The target is a zinc-binding protein: MMEDNKENVCSAAPTLIFACSGAADVGAIADRAARKLTADGAGKMYCLAGIGGRVPGILKTTEEAEKILAIDGCPLDCTKLSLEEAGFTEFEHIKVTDLDLEKGKSPATDENIATVVQAMLLKLSD

The starting antibody Fv, numbered sequentially along each chain: VH: QVQLVQSGAEVKKPGSSVKVSCKASGGTFSKITIHWVRQAPGQGLEWIGRIIISYDKTNYNQKFKGRATITADKSTSTAYMELSSLRSEDTAVYYCARTRVNSTGRLAYWGQGTLVTVSS VL: QIQLTQSPSSLSASVGDRVTITCSASSSIYYVYWYQQKPGKAPKAWIYYTSFLVSGVPSRFSGSGSGTDYTLTISSLQPEDFATYYCQQTYRGITTFGGGTKVEIK

The predicted pose of the binder on its target:
């Protein structure tokens, strides 16, 4: 063996969550959904800015993830495009505006955040 | 376990084409990227191109654009590289290599190589 | 397309020597990969994202660098390290390799 990381070898590789944390309401929903998924133990929110900056440690951890989840607020797809530009093409993708939440009309309430969290949990169960 | 098995050695005449196959096993073929790299005798590694299987997207070294065609068949988990208008300097060992699932750029696993000899 | 220039193209060193191989890019890049190739065999992935060792690579190997200048270092050369080492970068789907550095044991 293989002491590839000296950590617990029984530990599953993490599920990483990247969110568009834009200023608009749907961006706030995306950000808070990623944080809620992390708090609930479904994955670990990771740094999208590190993907954009090609930070080697963040790229390494992302390449080693068991699953990658991408949450975008709106059709600009900043999370999706950032991951693709850095060479990551295999991720589950949810856009808040595809879940009947409209930009400018969807405050970051617990209900709206839960809608996104549940949609992402369904992707995890696949 | 991950394995890439390539087609056998070929002897070709100048002006003809060759198509090398690369059968992948031990993972999810639709989620990987296959790269093609060649190495002339005594020389270094030269990248030909790649295919991102899930996107059906190819990129080519400009040197081979117009002569190289990379394809994949998901039903057989096999990638192909075809090189046309062969000339003697195309004599080389042709490798396929694949990425891990979450990367399109690191050549983590390599096939055994296919010797293509172009001679008159 | 970004060119990678390795130096030296070959070197001879004794067992126990510290060996350093350089890889210079024609323009700034974020990281390199390194590959080891022994005669008659396919290359093996060796170092990724500049400094992380592939599983099973001995700790005497290290990688560093940024911008245009990257290095692979063997702190105490062993007989099994006789091989050719290649650097690689990928940018916007286009991959380039360095010319290789052949390491020979005196």
């Amino acid at each position: 063996m293989m002491e590839d990381n000296k950590e617990n070898v029984c530990s599953a590789a993490p599920t990483l969550i990247f969110a568009c944390s834009g200023a608009a309401d749907v961006g706030a929903i995306a950000d808070r959904a990623a944080r809620k998924l992390t708090a609930d133990g479904a994955g670990k929110m990771y740094c999208l800015a590190g993907i954009g900056g090609r930070v080697p440690g963040i790229l390494k951890t992302t390449e080693e993830a068991e699953k990658i989840l991408a949450i975008d607020g709106c059709p600009l797809d900043c999370t999706k495009l950032s991951l693709e530009e850095a060479g990551f093409t295999e991720f589950e993708h949810i856009k808040v505006t595809d879940l009947d939440l409209e930009k400018g009309k969807s405050p970051a309430t617990d209900e709206n955040i839960a809608t996104v969290v549940q949609a992402m949990l369904l992707k995890l169960s696949d | 376990q991950v394995q890439l098995v390539q087609s056998g050695a070929e002897v070709k005449k100048p002006g003809s084409s060759v198509k090398v196959s690369c059968k992948a096993s031990g993972g999810t073929f639709s989620k990987i990227t296959i790269h093609w790299v060649r190495q002339a005798p005594g020389q270094g590694l030269e990248w030909i191109g790649r295919i991102i299987i899930s996107y059906d997207k190819t990129n080519y070294n400009q040197k081979f654009k117009g002569r190289a065609t990379i394809t994949a068949d998901k039903s057989t988990s096999t990638a192909y590289m075809e090189l046309s208008s062969l000339r003697s300097e195309d004599t080389a060992v042709y490798y396929c290599a694949r990425t891990r699932v979450n990367s399109t750029g690191r050549l983590a696993y390599w096939g055994q190589g296919t010797l293509v000899t172009v001679s008159s | 397309q970004i060119q990678l220039t390795q130096s030296p193209s070959s070197l001879s060193a004794s067992v126990g020597d510290r060996v350093t191989i350089t890889c210079s890019a024609s323009s700034s890049i974020y990281y390199v990969y390194w590959y080891q190739q022994k005669p008659g065999k396919a290359p093996k992935a060796w170092i990724y994202y500049t400094s992380f060792l592939v599983s099973g690579v001995p700790s005497r190997f290290s990688g560093s660098g940024s911008g245009t200048d990257y290095t692979l270092t063997i702190s105490s050369l062993q007989p099994e390290d006789f091989a050719t080492y290649y650097c690689q970068q990928t940018y916007r789907g286009i991959t380039t390799f360095g010319g290789g550095t052949k390491v020979e044991i005196k």

Every structure and outcome here is computed, not measured in an assay.

Q: With heavy-chain R100E and light-chain F52D+S55R, would predicted binding suffer?

A: Yes, severely, so the starting design remains the baseline. Light-chain Phe52 originally lies against target Pro56, Gly57 and Lys60, and heavy-chain Arg100 grazes target Glu63. The mutant cannot be placed reliably, but losing an aromatic surface and putting an acid near Glu63 are plausible costs.

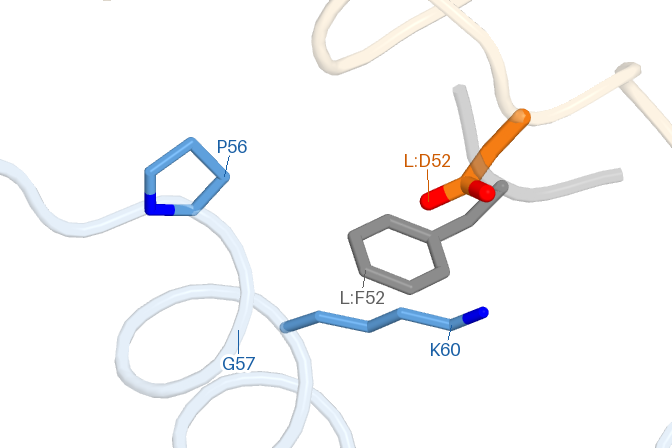
Light-chain F52D by target Pro56, Gly57 and Lys60, with the old side chain gray, the new orange and the target blue. Throughout, dashed lines are the polar contacts of just the one model drawn; the text goes by what most predictions agree on, which may be fewer bonds.

Q: Could you check whether light-chain S51I gives the target a stronger partner?

A: Yes, a stronger predicted partner, and the new baseline. Serine at this CDR-L2 position has no consistent contact, whereas isoleucine rests on target Pro56, which light-chain Tyr49 gives up. A branched hydrocarbon probably suits proline's nonpolar ring. Heavy-chain Arg100 also settles against target Glu63.

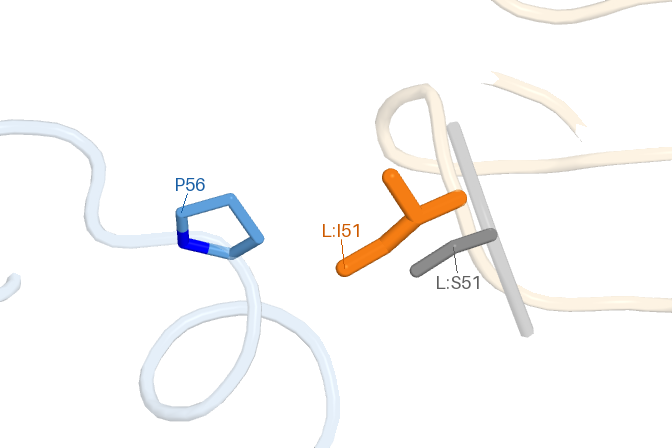
Light-chain S51I by target Pro56.

Q: Should I prioritize heavy-chain V101H?

A: No particular reason; predicted binding is about the same, so valine stays. Histidine trades this CDR-H3 position's contact with target Glu90 for a hydrogen bond to the target's Ala65 backbone, apparently an even exchange.

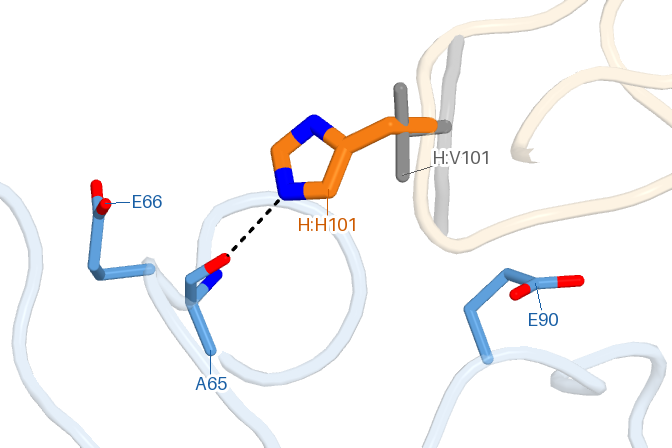
Heavy-chain V101H by target Ala65, Glu66 and Glu90.

Q: If heavy-chain K31R were made, would binding suffer?

A: No, it is predicted to hold steady, and the baseline stands. Either positive side chain reaches from CDR-H1 to target Glu90. Light-chain Arg92 loses its salt bridge to target Glu85 without evident cost.

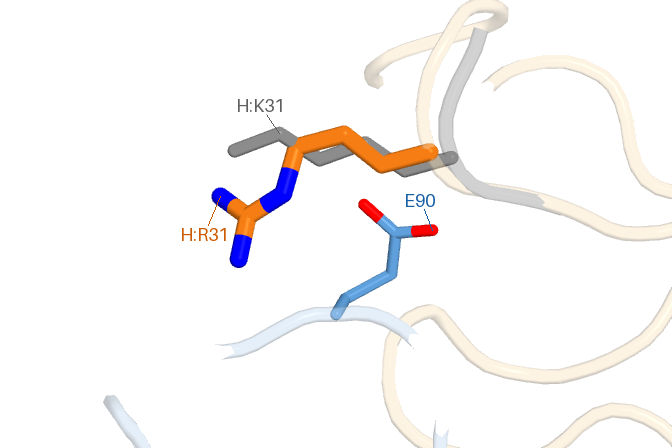
Heavy-chain K31R by target Glu90.

Q: Does heavy-chain T104V+Y109F with light-chain Y48L make a stronger partner?

A: No, a far weaker one in the prediction, with no dependable binding geometry. In the baseline, heavy-chain Thr104 hydrogen-bonds to the target's Gly87 backbone through both backbone and side chain. Light-chain Tyr48, a framework residue, touches target Lys60 and hydrogen-bonds to Glu64. Valine and leucine lack the hydroxyls involved, which may explain the drop.

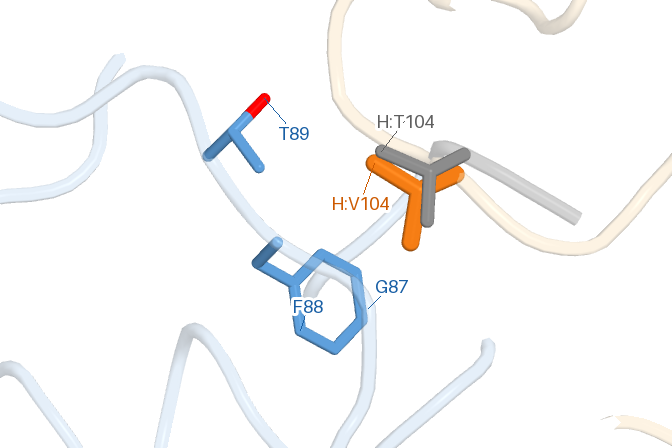
Heavy-chain T104V by target Gly87, Phe88 and Thr89.

Q: Should I prioritize heavy-chain G26M+Y55K+V101K?

A: Yes; predicted binding rises, and this design becomes the baseline. Lys101 exchanges valine's contact with target Glu90 for a hydrogen bond to the target's Glu66 backbone. In CDR-H2, Lys55 only skims target Glu84 and Thr89, giving up tyrosine's packing and its bond to Glu84. Position 26 makes no steady contact either way. Extra positive charge may suit this acidic surface, though no single mutation can take the credit.

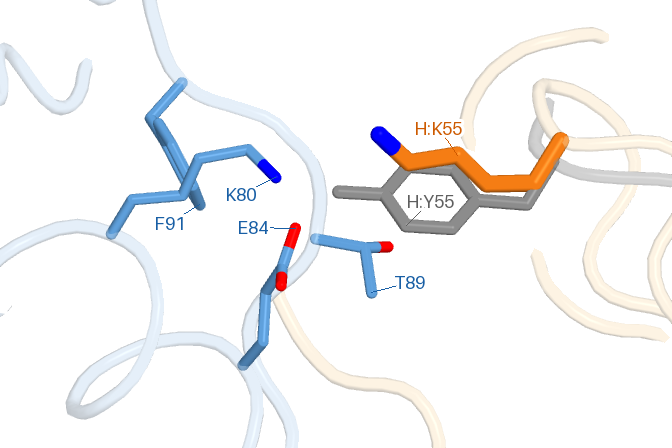
Heavy-chain Y55K by target Glu84 and Thr89.

Q: Would binding suffer with heavy-chain K55L+S103R and light-chain F52I?

A: Yes, predicted binding falls sharply. The antibody shifts, Leu55 has no steady contact, and Arg103 bonds to target Thr89 where serine had touched Glu63. Ile52 keeps target Pro56 and Lys60 but loses Gly57. Hydrogen bonds from heavy-chain Ser54 to target Glu90 and from heavy-chain Lys101 to target Glu66 also vanish, so the new contacts seem too few to compensate.

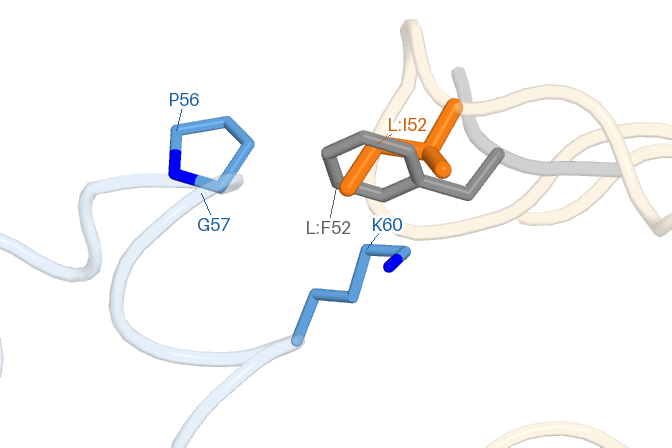
Light-chain F52I by target Pro56, Gly57 and Lys60.

Q: Could you check whether heavy-chain T104M with light-chain Y48R+F52I makes a stronger partner?

A: No, the modelled partner is much weaker and finds no convincing placement. The design removes the threonine hydroxyl that bonds to target Gly87 and two aromatic rings lying against target Lys60. Arginine near that lysine might add repulsion.

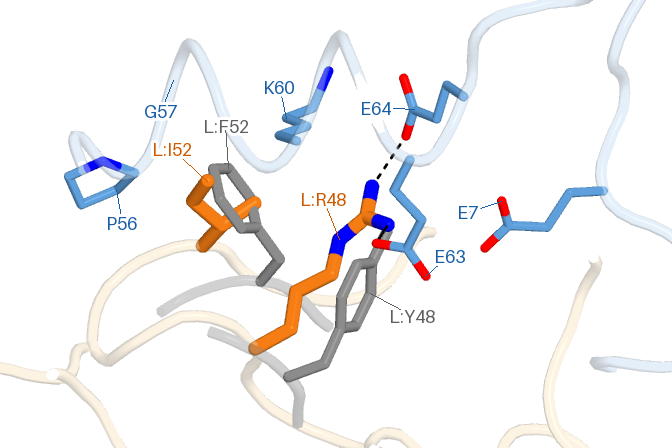
Light-chain Y48R+F52I by target Pro56, Lys60 and Glu64.

Q: Should I prioritize heavy-chain K31N+N102Y with light-chain Y49V?

A: No, deprioritize it; computed binding plunges. In the baseline, heavy-chain Asn102 hydrogen-bonds to the target backbone at Thr62, Glu63 and Ala65, light-chain Tyr49 covers target Leu59, Lys60 and Glu63, and heavy-chain Lys31 touches target Glu90. All are at risk, but the mutant complex is too uncertain to show which loss matters.

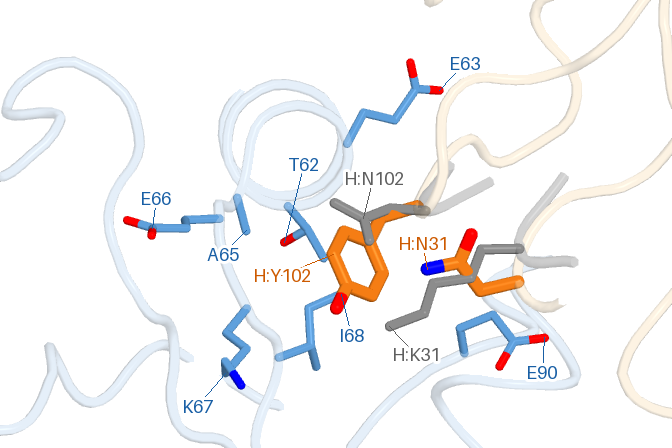
Heavy-chain K31N+N102Y by target Thr62, Glu63, Ala65 and Glu90.

Q: If heavy-chain N102Y+R106Y and light-chain Y30R were made, would binding suffer?

A: Yes, heavily, according to the prediction, which yields no trustworthy arrangement. Besides losing the Asn102 amide, the antibody gives up Arg106's salt bridge to target Glu63. It also puts a positive charge where light-chain Tyr30 leans on target Arg54, a likely source of repulsion.

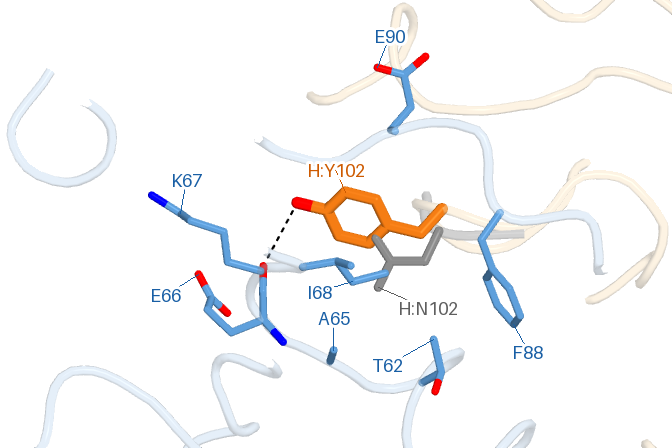
Heavy-chain N102Y by target Thr62, Ala65 and Ile68.

Q: Does heavy-chain K101H+N102D with light-chain Y30H give a stronger partner than the baseline?

A: No, a weaker predicted one. Aspartate resembles asparagine in shape but cannot donate its side-chain hydrogen bonds, and it brings negative charge close to target Glu63. The antibody shifts, His101 lacks lysine's bond to target Glu66, and heavy-chain Thr104 loses its side-chain bond to target Gly87. His30 still meets target Arg54, so CDR-H3 is the likelier cause.

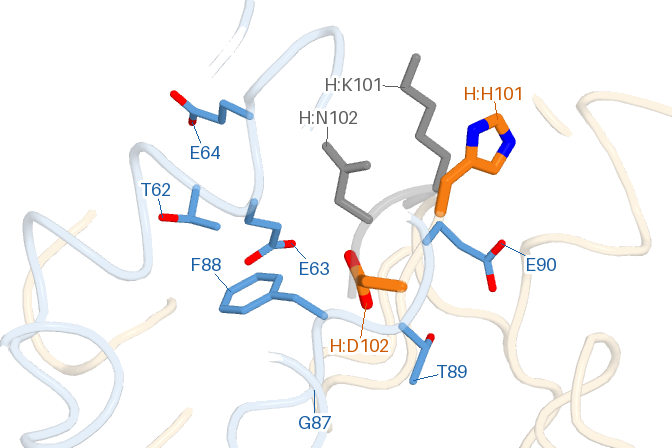
Heavy-chain K101H+N102D by target Thr62, Glu63 and Glu90.

Q: Should I prioritize light-chain Y30G+Y31F+Y91H?

A: Yes; expected binding rises, and all three mutations join the baseline. In CDR-L1, Gly30 nearly lets go of target Arg54, while Phe31 keeps tyrosine's contacts with target Arg54 and Leu59, suggesting the ring suffices. In CDR-L3, His91 now brushes target Glu85, and elsewhere heavy-chain Lys55 settles onto target Thr89. These small changes do not clearly explain the gain.

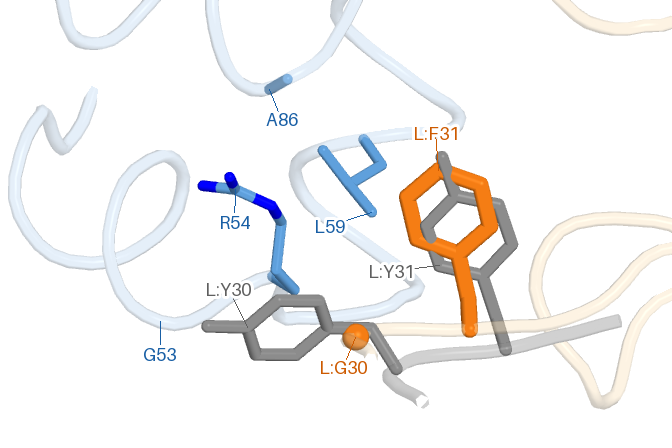
Light-chain Y30G+Y31F by target Arg54 and Leu59.

Q: Would binding suffer with heavy-chain K31R+N102Y+S103T?

A: Yes, the predicted loss is large. Tyr102 abandons asparagine's bonds to target Thr62, Glu63 and Ala65, engaging Thr89 and Glu90 instead, and heavy-chain Lys101 loses its bond to target Glu66. Thr103 keeps serine's packing but not its bond to target Glu63, while Arg31 has no steady contact. Losing this network apparently outweighs gains such as a salt bridge from heavy-chain Lys55 to target Glu84.

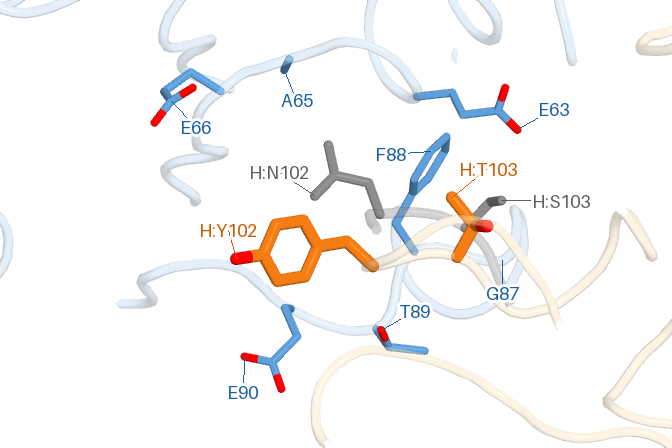
Heavy-chain N102Y+S103T by target Glu63, Phe88, Thr89 and Glu90.

Q: Could you check whether light-chain G30N makes a stronger partner?

A: No, it is modelled as weaker. Asparagine rests against target Arg54, but light-chain Phe31 loses that same contact, and heavy-chain Arg100 loses its salt bridge to target Glu63. A side chain here may compete with its aromatic neighbor.

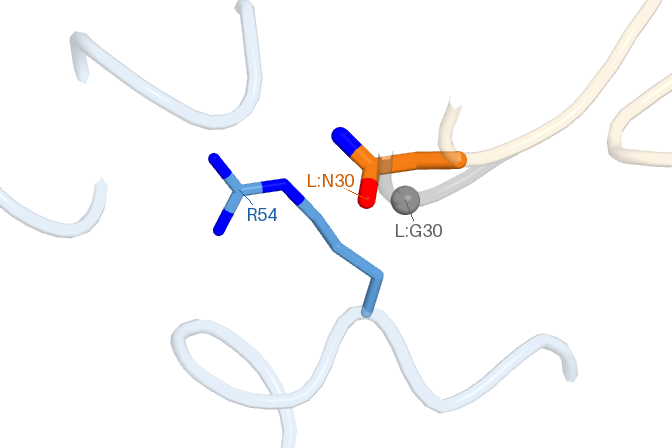
Light-chain G30N by target Arg54.

Q: Should I prioritize light-chain G30E?

A: No; predicted binding falls. Glutamate forms a salt bridge with target Arg54, yet light-chain Phe31 and heavy-chain Arg100 lose the same contacts as with asparagine. Even a well-matched charge pair may be worth less than what it displaces.

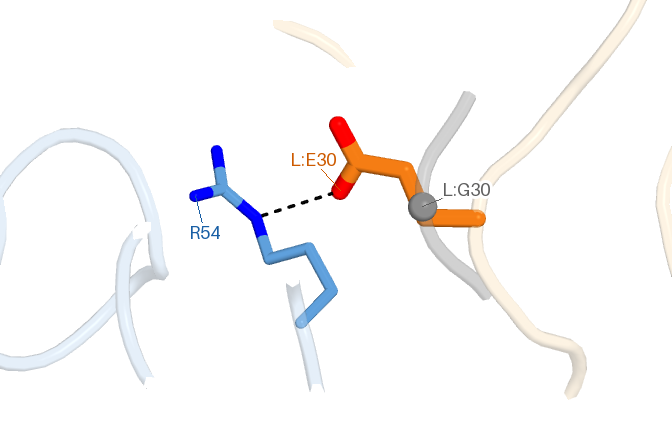
Light-chain G30E by target Arg54.

Q: If heavy-chain T104L and light-chain I51L+R92Y were made, would binding suffer?

A: Yes, computed binding drops steeply. Leu104 keeps the backbone-to-backbone bond with target Gly87 but has no hydroxyl for the second bond, and heavy-chain Asn102 loses its bond to target Thr62. Tyr92 touches target Glu85 without arginine's salt bridge. Leu51 still covers target Pro56, so the polar losses look more important.

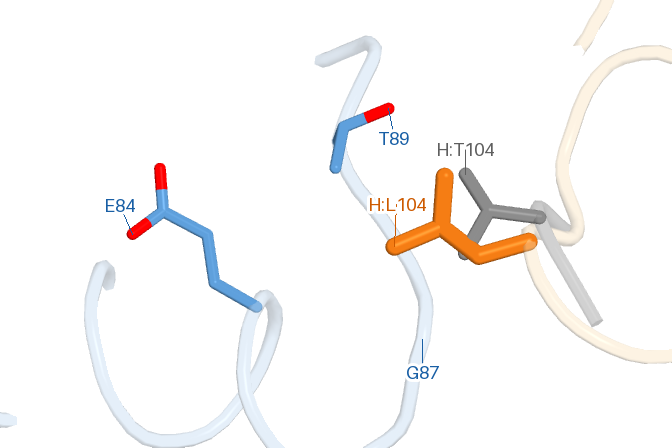
Heavy-chain T104L by target Glu84, Gly87 and Thr89.

Q: Does heavy-chain N102A+T104V with light-chain G30Y give the target a stronger partner?

A: No, a far weaker predicted one. Ala102 touches target Glu63 but makes none of asparagine's hydrogen bonds, and Val104 loses the side-chain bond to target Gly87. Tyr30 returns to target Arg54, the antibody shifts, and heavy-chain Arg100 again loses its salt bridge. Nonpolar contact seems a poor substitute for these bonds.

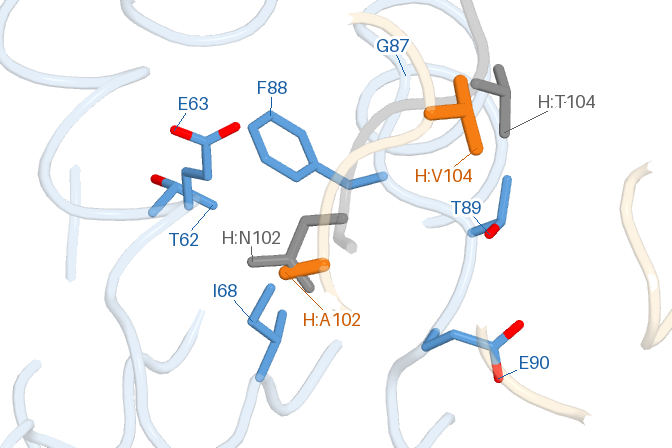
Heavy-chain N102A+T104V by target Thr62, Glu63, Gly87 and Thr89.

The best design combines heavy-chain G26M+Y55K+V101K with light-chain Y30G+Y31F+S51I+Y91H. Its interface is confidently modelled, and it is predicted to bind far better than the start: VH: QVQLVQSGAEVKKPGSSVKVSCKASMGTFSKITIHWVRQAPGQGLEWIGRIIISKDKTNYNQKFKGRATITADKSTSTAYMELSSLRSEDTAVYYCARTRKNSTGRLAYWGQGTLVTVSS VL: QIQLTQSPSSLSASVGDRVTITCSASSSIGFVYWYQQKPGKAPKAWIYYTIFLVSGVPSRFSGSGSGTDYTLTISSLQPEDFATYYCQQTHRGITTFGGGTKVEIK

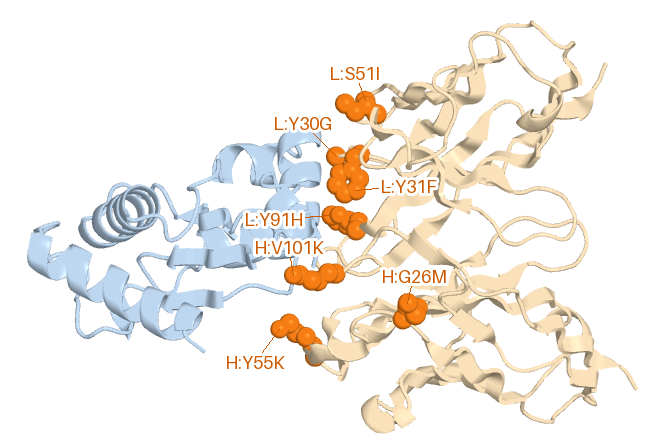
The final complex, with the target pale blue, the antibody pale orange and mutated side chains as orange spheres.

The predictions favor a CDR-H3 that grips the target's backbone with small polar side chains: heavy-chain Asn102 at target Thr62, Glu63 and Ala65, and heavy-chain Thr104 at target Gly87. Around them, positive charges and hydrogen-bond donors suit the acidic surface. Heavy-chain Arg100, Ser103 and Arg106 converge on target Glu63, heavy-chain Lys101 reaches the target's Glu66 backbone, heavy-chain Ser54 bonds to target Glu90, and light-chain Arg92 pairs with target Glu85.

Along the target stretch from Arg54 to Lys60, they favor aromatic and nonpolar cover from light-chain Phe31, Tyr48, Tyr49, Ile51 and Phe52, with glycine preferred over asparagine or glutamate at light-chain position 30. They disfavor acids near target Glu63, removing those aromatic rings, and replacing heavy-chain Asn102 or Thr104 with bulky or nonpolar residues, although these warnings all come from designs carrying several mutations at once.